# Fitting a minibinder to an anti-sigma factor antagonist

The starting design is a 93-residue minibinder that rests two helices against an anti-sigma factor antagonist from Pseudonocardia, or possibly one domain of that protein. All structures and outcomes here come from a computational model and remain unverified by experiment.

Target sequence: MIPLPGSTPAQPSRDDGEPAGQHAALPGGLKLSFSSPRSDLTVLSVSGEIDTLTAPHLGAALDDLLERADRQIAIDLEGVTFLASSGLGALIHTARQAARDDRRLFVVATSRAVLRPLEVTGSAQLFTVVGDRAGIPGP

Starting binder: MKLEEFKELKKFILELIEKFMKKYKKDEYAQLKLNAAKKLAEAYQTEEGDKELLRFGKDFLSEFHEDFSDEKLKEFKKKFEYLLNRAEKLIKQ

This is the structural model for those sequences.
């Protein structure tokens, strides 16, 4: 094993790497993953159920999303089958922080399991909701 | 026709949410979560939303598990568990 101390570090990979959120072993079938489909956009993909057991893991991933410097961030909720108030609270908190940083936050959602809670709580206006990732405009 | 059991469960959940909103009046994040919980609970219709209301209630009990360990809330916890169990049995019929 020999480190390469003089080498230029590998350019940041699109693999997303170390943030929490690339594990299939989370409770409730929760899966979290990051991707960067464009250099100005990071997407957190979420699938499974968001309830008391899983919301803290979502919250940690959302904090990681906010730590990135991208001007545009997105949360892809197409795989979410249940969204409890704890998960909704985490999303609202994230939206408020993005607004304070003058960053655009998109939500990819088409299911009633996600859209209905956003509508009945009056929080849909905190996000730009799109039907798929292609709906996220370019810079 | 609405079942009185689910109406009672919904009313009890809303009362608990208000109680916790008062308890956590100075906690901004708790207020965000509890306000969302209140609006969700108000939106469940007992005739079509019975399963959703039951799941909401079970998740709420779990979320505030440490609060319900307080001896002052012992009777509230017992009543909440009773209402949840009753509603669950009705759905399984």
């Amino acid at each position: 094993m020999i480190p390469l101390p003089g080498s230029t570090p590998a350019q940041p990979s699109r693999d997303d790497g170390e943030p929490a959120g690339q594990h299939a072993a989370l409770p409730g079938g929760l899966k979290l993953s990051f991707s960067s489909p464009r250099s100005d956009l990071t997407v957190l993909s979420v699938s499974g159920e968001i309830d008391t057991l899983t919301a803290p893991h979502l919250g940690a991933a959302l904090d990681d999303l906010l730590e990135r410097a991208d001007r545009q961030i997105a949360i892809d909720l197409e795989g979410v089958t249940f969204l409890a108030s704890s998960g909704l609270g985490a999303l609202i908190h994230t939206a408020r922080q993005a607004a304070r940083d003058d960053r655009r936050l998109f939500v990819v959602a088409t299911s009633r399991a996600v859209l209905r809670p956003l509508e009945v709580t009056g929080s849909a206006q905190l996000f730009t909701v799109v039907g798929d990732r292609a709906g996220i405009p370019g810079p | 026709m609405k079942l009185e059991e689910f109406k009672e469960l919904k009313k009890f959940i809303l009362e608990l949410i208000e109680k916790f909103m008062k308890k956590y009046k100075k906690d901004e994040y708790a207020q965000l979560k509890l306000n969302a919980a209140k609006k969700l609970a108000e939106a469940y219709q007992t005739e079509e939303g019975d399963k959703e209301l039951l799941r909401f209630g079970k998740d709420f009990l779990s979320e505030f598990h440490e609060d319900f360990s307080d001896e002052k809330l012992k009777e509230f916890k017992k009543k909440f568990e009773y209402l949840l169990n009753r509603a669950e049995k009705l759905i399984k019929q």

Binder helix 2 runs along a largely helical face of the target, touching Leu88, Ile92, Pro117, Val120 and Thr121, among others. Binder helix 3 meets target loops carrying Glu49, Asp51, Thr52 and Phe82. Every mutation is made in the binder, and each mutant is compared with the running best, initially the starting design.

## The two contact helices

If leucine 32 to tryptophan and aspartate 59 to arginine were made, would predicted binding suffer? Yes, severely. Leu32 lies against target Ile92, His93 and Arg96, while Asp59 hydrogen-bonds to target Thr52, close to the like-charged Asp51. Arginine might seem a better neighbour for that acid, but the model cannot place this mutant reliably, and either bulky replacement could be responsible.

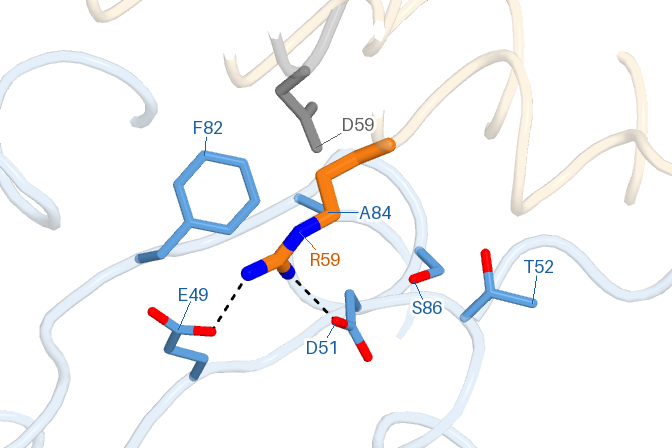
Aspartate 59 to arginine near target Asp51 and Thr52, with the old side chain in gray, the new one in orange and target residues in blue. Throughout, dashed lines are the polar contacts of just the one model drawn; only those that persist from model to model count as bonds in the text.

Does modelled binding get worse or better with leucine 40 to asparagine and arginine 55 to methionine? Worse, most likely. Leu40 sits against target Ser85, Pro117 and Thr121, and Arg55 forms salt bridges with target Glu49 and Asp51. No dependable pose emerges, perhaps because the pair puts a polar amide in a greasy spot and removes a complementary charge.

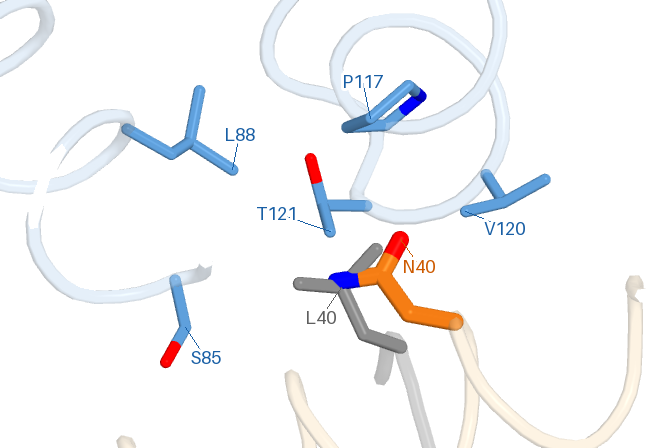
Leucine 40 to asparagine, with target Ser85, Leu88, Pro117, Val120 and Thr121.

How would you describe the impact of lysine 39 to isoleucine and aspartate 59 to glutamine? Strongly negative for predicted binding. Lys39 hydrogen-bonds to the backbone of target Thr121, which an isoleucine side chain cannot do. Glutamine removes the charge beside target Asp51 but may be too long to keep the bonds to Thr52. The mutant's placement is too uncertain to check either idea.

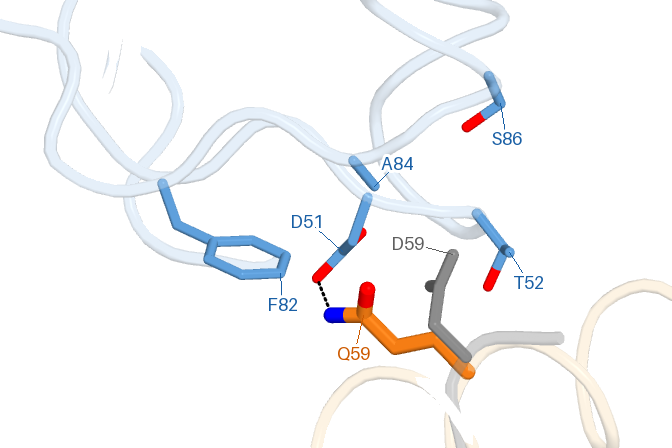
Aspartate 59 to glutamine, near target Asp51, Thr52 and Phe82.

Do phenylalanine 56 to tyrosine and serine 62 to lysine strengthen or weaken the modelled complex? They strengthen it. Phe56 has no consistent target contact, whereas tyrosine, with its added hydroxyl, meets target Phe82 and Ala84 and hydrogen-bonds to the Leu83 backbone. Ser62 only grazes target Thr52, while the longer lysine reaches both Thr52 and Leu53. Either may contribute, despite the loss of binder Arg55's bridge to target Asp51. Both mutations enter the running best.

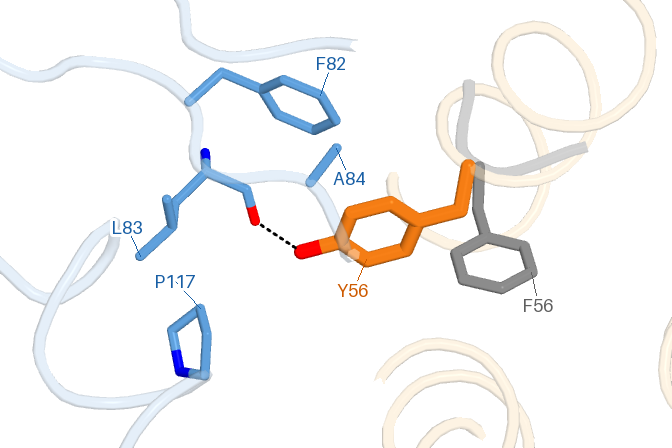
Phenylalanine 56 to tyrosine, with target Phe82, Leu83, Ala84 and Pro117.

## Around target His93 and the acidic loop

What is your call on leucine 32 to asparagine: keep, cut or indifferent? Cut; predicted binding falls sharply. Leucine here rests on target His93 and Arg96, and with asparagine the binder finds no settled position. As the two are similar in size, this lone mutation suggests that the site needs a nonpolar surface.

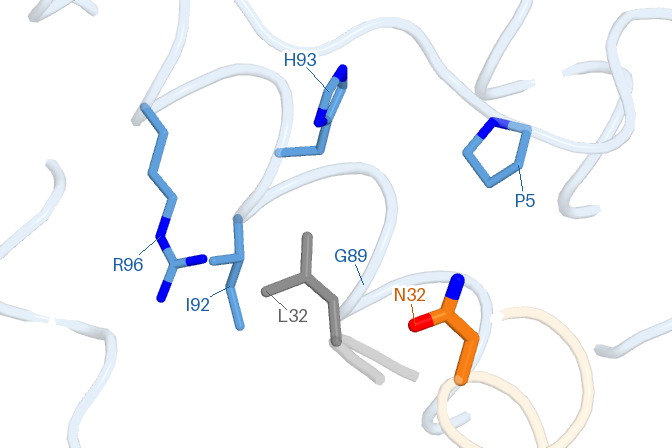
Leucine 32 to asparagine, laid onto the earlier design's pose near target Ile92, His93 and Arg96.

Do glutamate 52 to aspartate and glutamate 63 to threonine give better predicted affinity than the running best has? No, far poorer. Binder Glu52 forms a salt bridge with target Arg112, and binder Glu63 touches target Thr52. Both replacements are shorter and may fall short of their partners, but no reliable pose shows which matters.

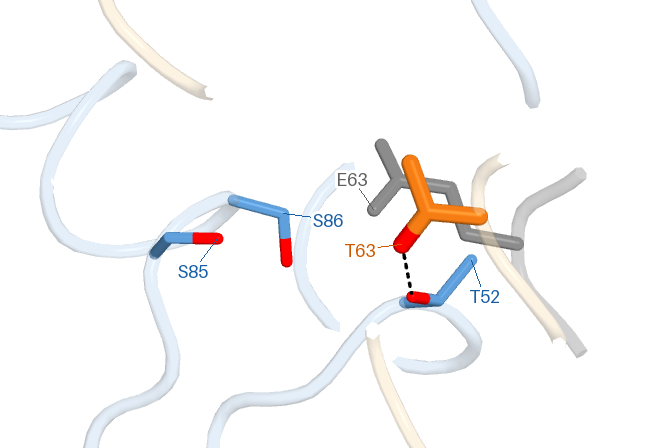
Glutamate 63 to threonine, with target Thr52, Ser85 and Ser86.

Would modelled binding suffer if arginine 55 to tryptophan and aspartate 59 to tyrosine were made? Yes, badly. Arg55 pairs with target Glu49 and leans on Phe82, while Asp59 bonds to the backbone of target Thr52. The model cannot dock the mutant with confidence, plausibly because two large rings suit this acidic, polar loop poorly.

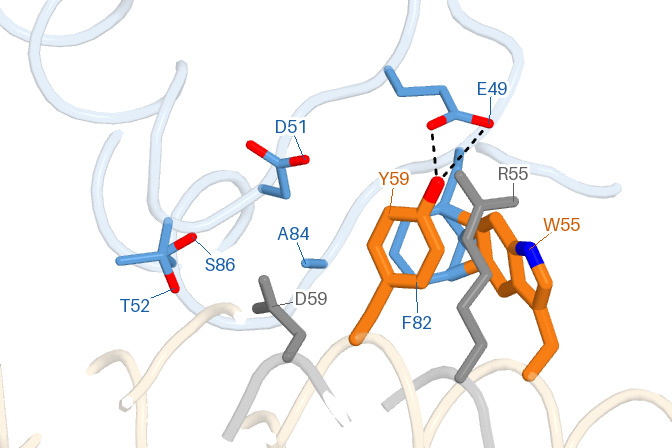
Aspartate 59 to tyrosine and arginine 55 to tryptophan, near target Glu49, Asp51, Thr52 and Phe82.

## The Leu88 patch and the Thr52 edge

Is binding expected to get worse or better with leucine 40 to phenylalanine? Much worse. The ring keeps leucine's contacts with target Ser85, Leu88, Pro117 and Thr121 and adds Val120, while binder Lys62 loses target Leu53. The contacts alone do not explain so large a drop; the ring may be too bulky or rigid for this spot.

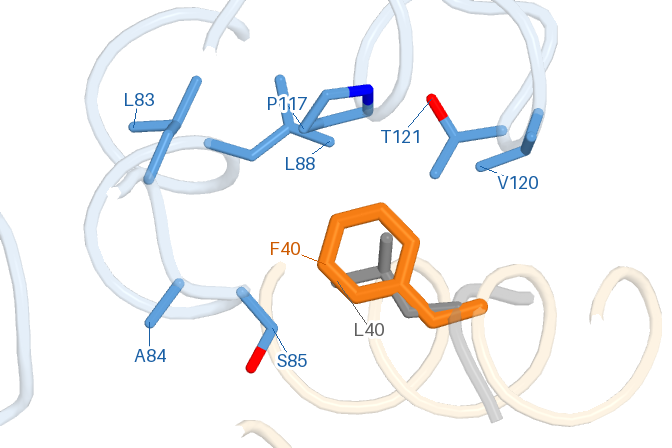
Leucine 40 to phenylalanine, among target Ser85, Leu88, Pro117, Val120 and Thr121.

What impact do alanine 36 to leucine and aspartate 59 to valine have on predicted binding? A negative one. Leucine extends alanine's contacts with target Ser85 and Leu88 to Ile92 and Thr121. Valine touches target Phe82 but gives up Asp51 and the hydrogen bond to Thr52. Binder Tyr29 and Leu32 also lose target His93. This mutant alone cannot separate the two mutations' effects.

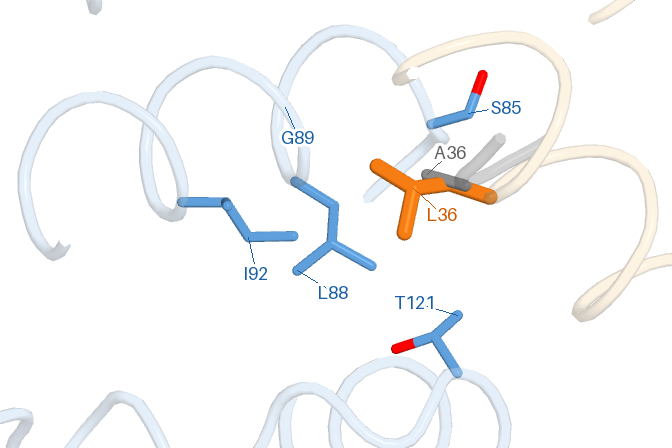
Alanine 36 to leucine, with target Ser85, Leu88, Gly89, Ile92 and Thr121.

Does glutamate 63 to tryptophan strengthen or weaken the predicted complex? It weakens it. Tryptophan touches only target Thr52, as glutamate does, while binder Leu40 loses target Leu88 and binder Lys62 loses target Leu53. The extra bulk finds no new partner and may nudge the binder out of position.

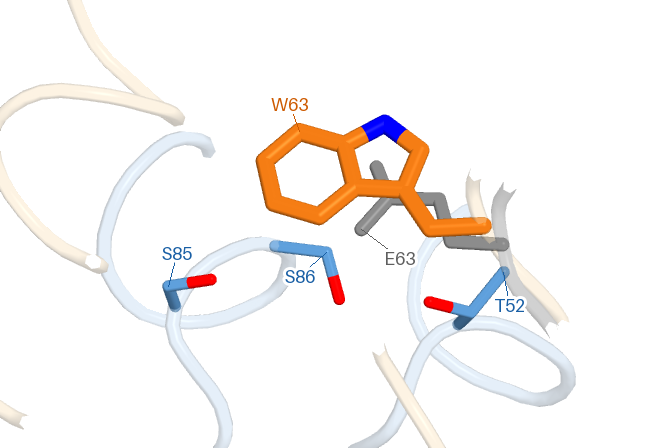
Glutamate 63 to tryptophan, near target Thr52, Ser85 and Ser86.

## From target Arg116 to Ile92

Keep, cut or indifferent on alanine 43 to serine with glycine 49 to aspartate? Keep; modelled binding improves. Serine preserves alanine's contact with target Val120 and adds hydrogen bonding to Arg116. In a binder loop, Gly49 has no regular partner, and aspartate just brushes target Arg112. Both may suit this arginine-rich edge, though neither is tested alone and a few contacts lapse, including binder Leu40's with target Thr121. The running best takes on both.

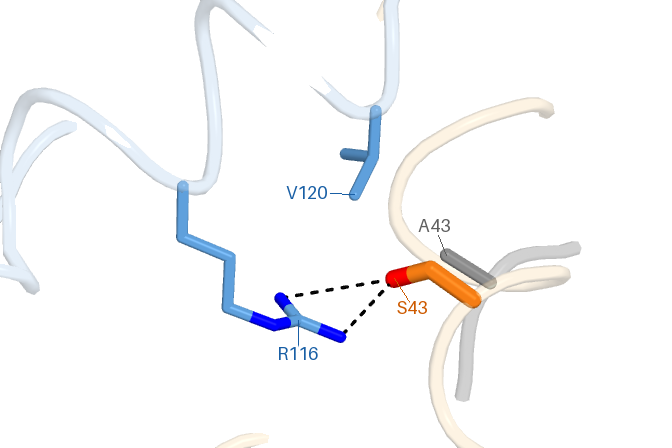
Alanine 43 to serine, with target Arg116 and Val120.

Is affinity predicted to beat the running best with leucine 40 to alanine and arginine 55 to isoleucine? No, it is far poorer. Alanine offers little to cover target Ser85, Leu88 and Pro117 as leucine does, and isoleucine cannot replace arginine's salt bridge to target Glu49. Either loss could explain why no trustworthy pose appears.

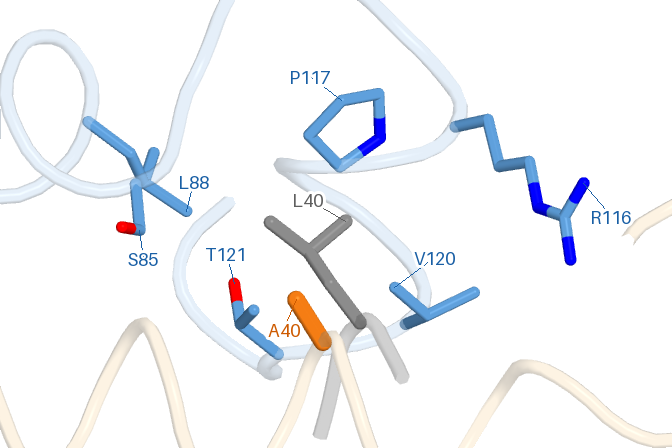
Leucine 40 to alanine, near target Ser85, Leu88 and Pro117.

If alanine 36 to leucine were made alone, would predicted binding suffer? No, it would improve. Alanine reaches only target Leu88, whereas leucine also meets Ile92 and Thr121, apparently filling spare nonpolar space. Binder Leu40 regains target Thr121 too, and this mutant becomes the running best. The result points to Val59 as the liability in the earlier pairing, although the background has since changed.

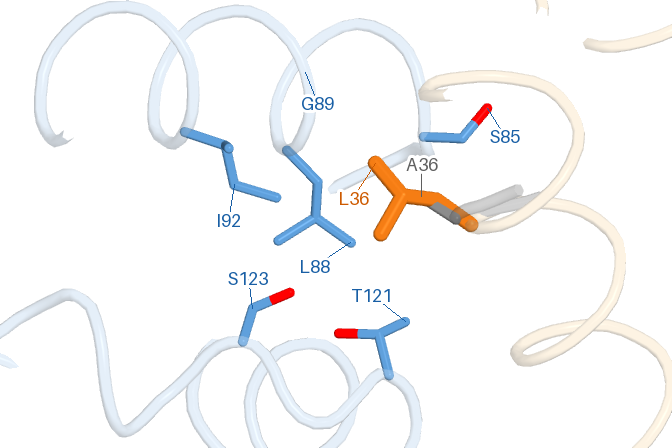
Alanine 36 to leucine, among target Leu88, Ile92 and Thr121.

Do leucine 36 to alanine and tyrosine 56 to phenylalanine make modelled binding worse or better? Far worse. Position 36 loses target Ile92 and Thr121, position 56 loses target Phe82 and Ala84, and binder Glu52's bridge to target Arg112 breaks. Binder Tyr29 and Leu32 pick up target His93 and Arg96, respectively, without rescuing it. The drop exceeds the gain from Leu36 alone, suggesting that the tyrosine hydroxyl matters too.

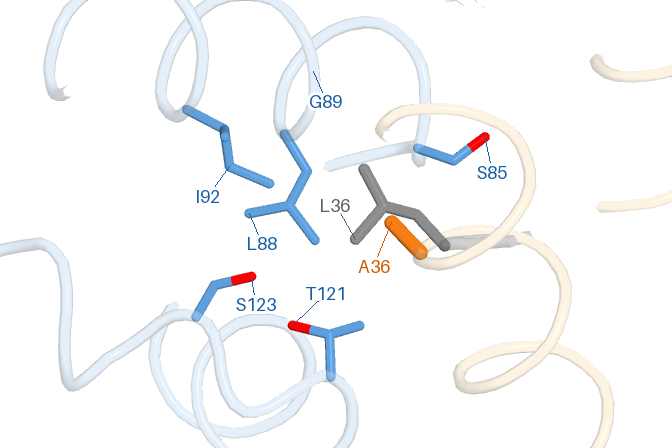
Leucine 36 to alanine, with target Leu88, Ile92 and Thr121.

## The margins of the interface

How would you rate the impact of leucine 32 to phenylalanine on binding? Negative, by prediction. The ring keeps target Ile92 and adds Gly89, and binder Asp49 and Glu52 gain salt bridges to target Arg116. However, binder Tyr29 loses target Gly89 and its hydrogen bond to the Ala90 backbone, and binder Lys39 loses its bond to target Thr121. The larger side chain may shift helix 2.

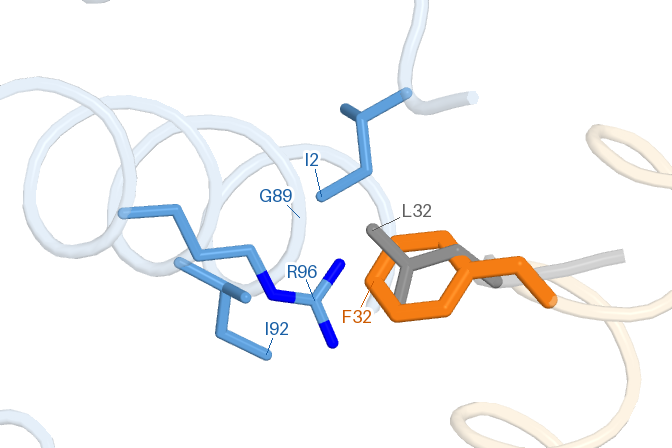
Leucine 32 to phenylalanine, near target Gly89, Ile92 and Arg96.

Do alanine 37 to threonine and glutamate 63 to threonine strengthen or weaken the computed complex? They weaken it. Ala37 scarcely meets target Ser85, while Thr37 hydrogen-bonds to it, and Thr63 turns a simple contact with target Thr52 into a hydrogen bond. Binder Asp49 also gains a bridge to target Arg116. Yet binder Tyr29 loses target Gly89 and Ala90, and binder Leu32 loses target Ile92, so the new polar bonds may come at the expense of helix 2's fit.

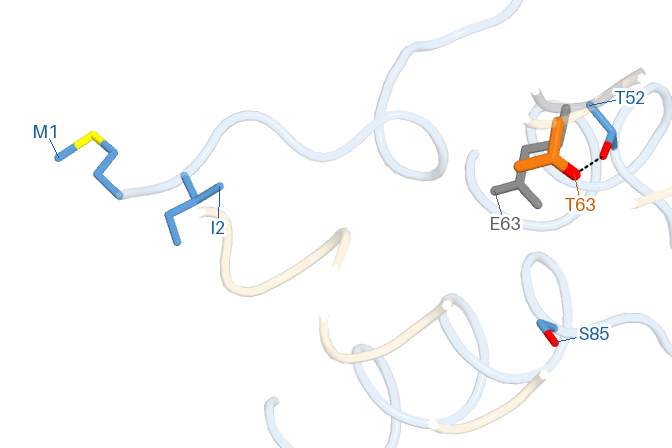
Glutamate 63 to threonine, near target Thr52 and Ser85.

Would you keep, cut or be indifferent to lysine 58 to isoleucine? Cut; predicted binding worsens. Neither residue touches the target consistently, so any effect is probably indirect. Binder Tyr44 gains a hydrogen bond to target Arg116, while binder Arg55 loses its salt bridge to target Asp51. Removing a positive charge from the helix that faces the acidic loop may contribute.

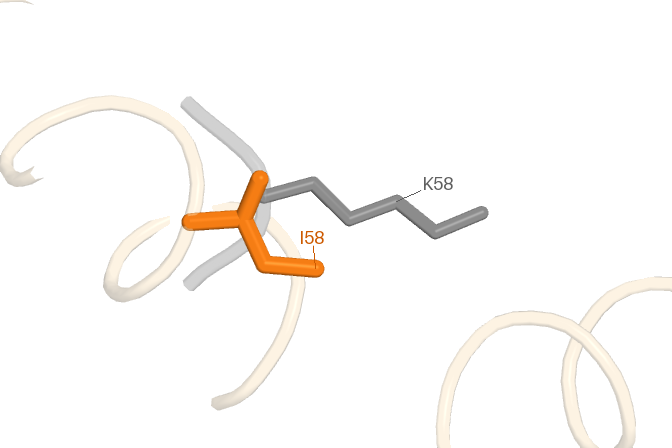
Lysine 58 to isoleucine, with no target residue close enough to be drawn.

## The whole interface

The best design overall carries alanine 36 to leucine, alanine 43 to serine, glycine 49 to aspartate, phenylalanine 56 to tyrosine and serine 62 to lysine. Its interface is modelled with confidence, and it is predicted to bind far better than the starting design.

Final binder: MKLEEFKELKKFILELIEKFMKKYKKDEYAQLKLNLAKKLAESYQTEEDDKELLRYGKDFLKEFHEDFSDEKLKEFKKKFEYLLNRAEKLIKQ

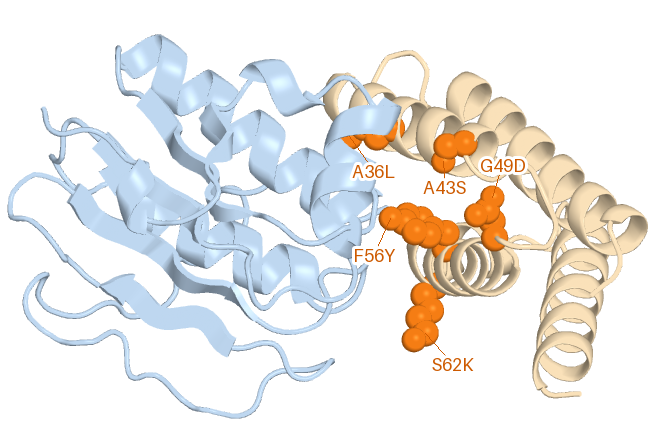
The final complex, with the target in pale blue, the binder in pale orange and side chains that differ from the start as orange spheres.

On helix 2, the predictions favor leucines at binder positions 32, 36 and 40, covering target Ile92, Leu88, Pro117 and Thr121. Polar groups frame them: binder Tyr29 and Lys39 bond to the target backbone, and a small serine at 43 meets target Arg116.

On helix 3, they favor glutamate at 52 for target Arg112, arginine at 55 for target Glu49 and Asp51, and tyrosine at 56 against target Phe82 and Ala84. Asp59 and Glu63 are best left facing target Thr52. Every mutant that replaces Asp59 fares worse despite its like-charged neighbour, though each carries a second mutation. Binder Asp49 and Lys62 have less support, since both arrive in pairs and neither holds a steady contact in the final model.

The predictions argue against aromatic rings at binder positions 32, 40 and 63, asparagine at 32, and isoleucine in place of Lys58. Added contacts appear to pay only when the existing packing and hydrogen bonds largely survive.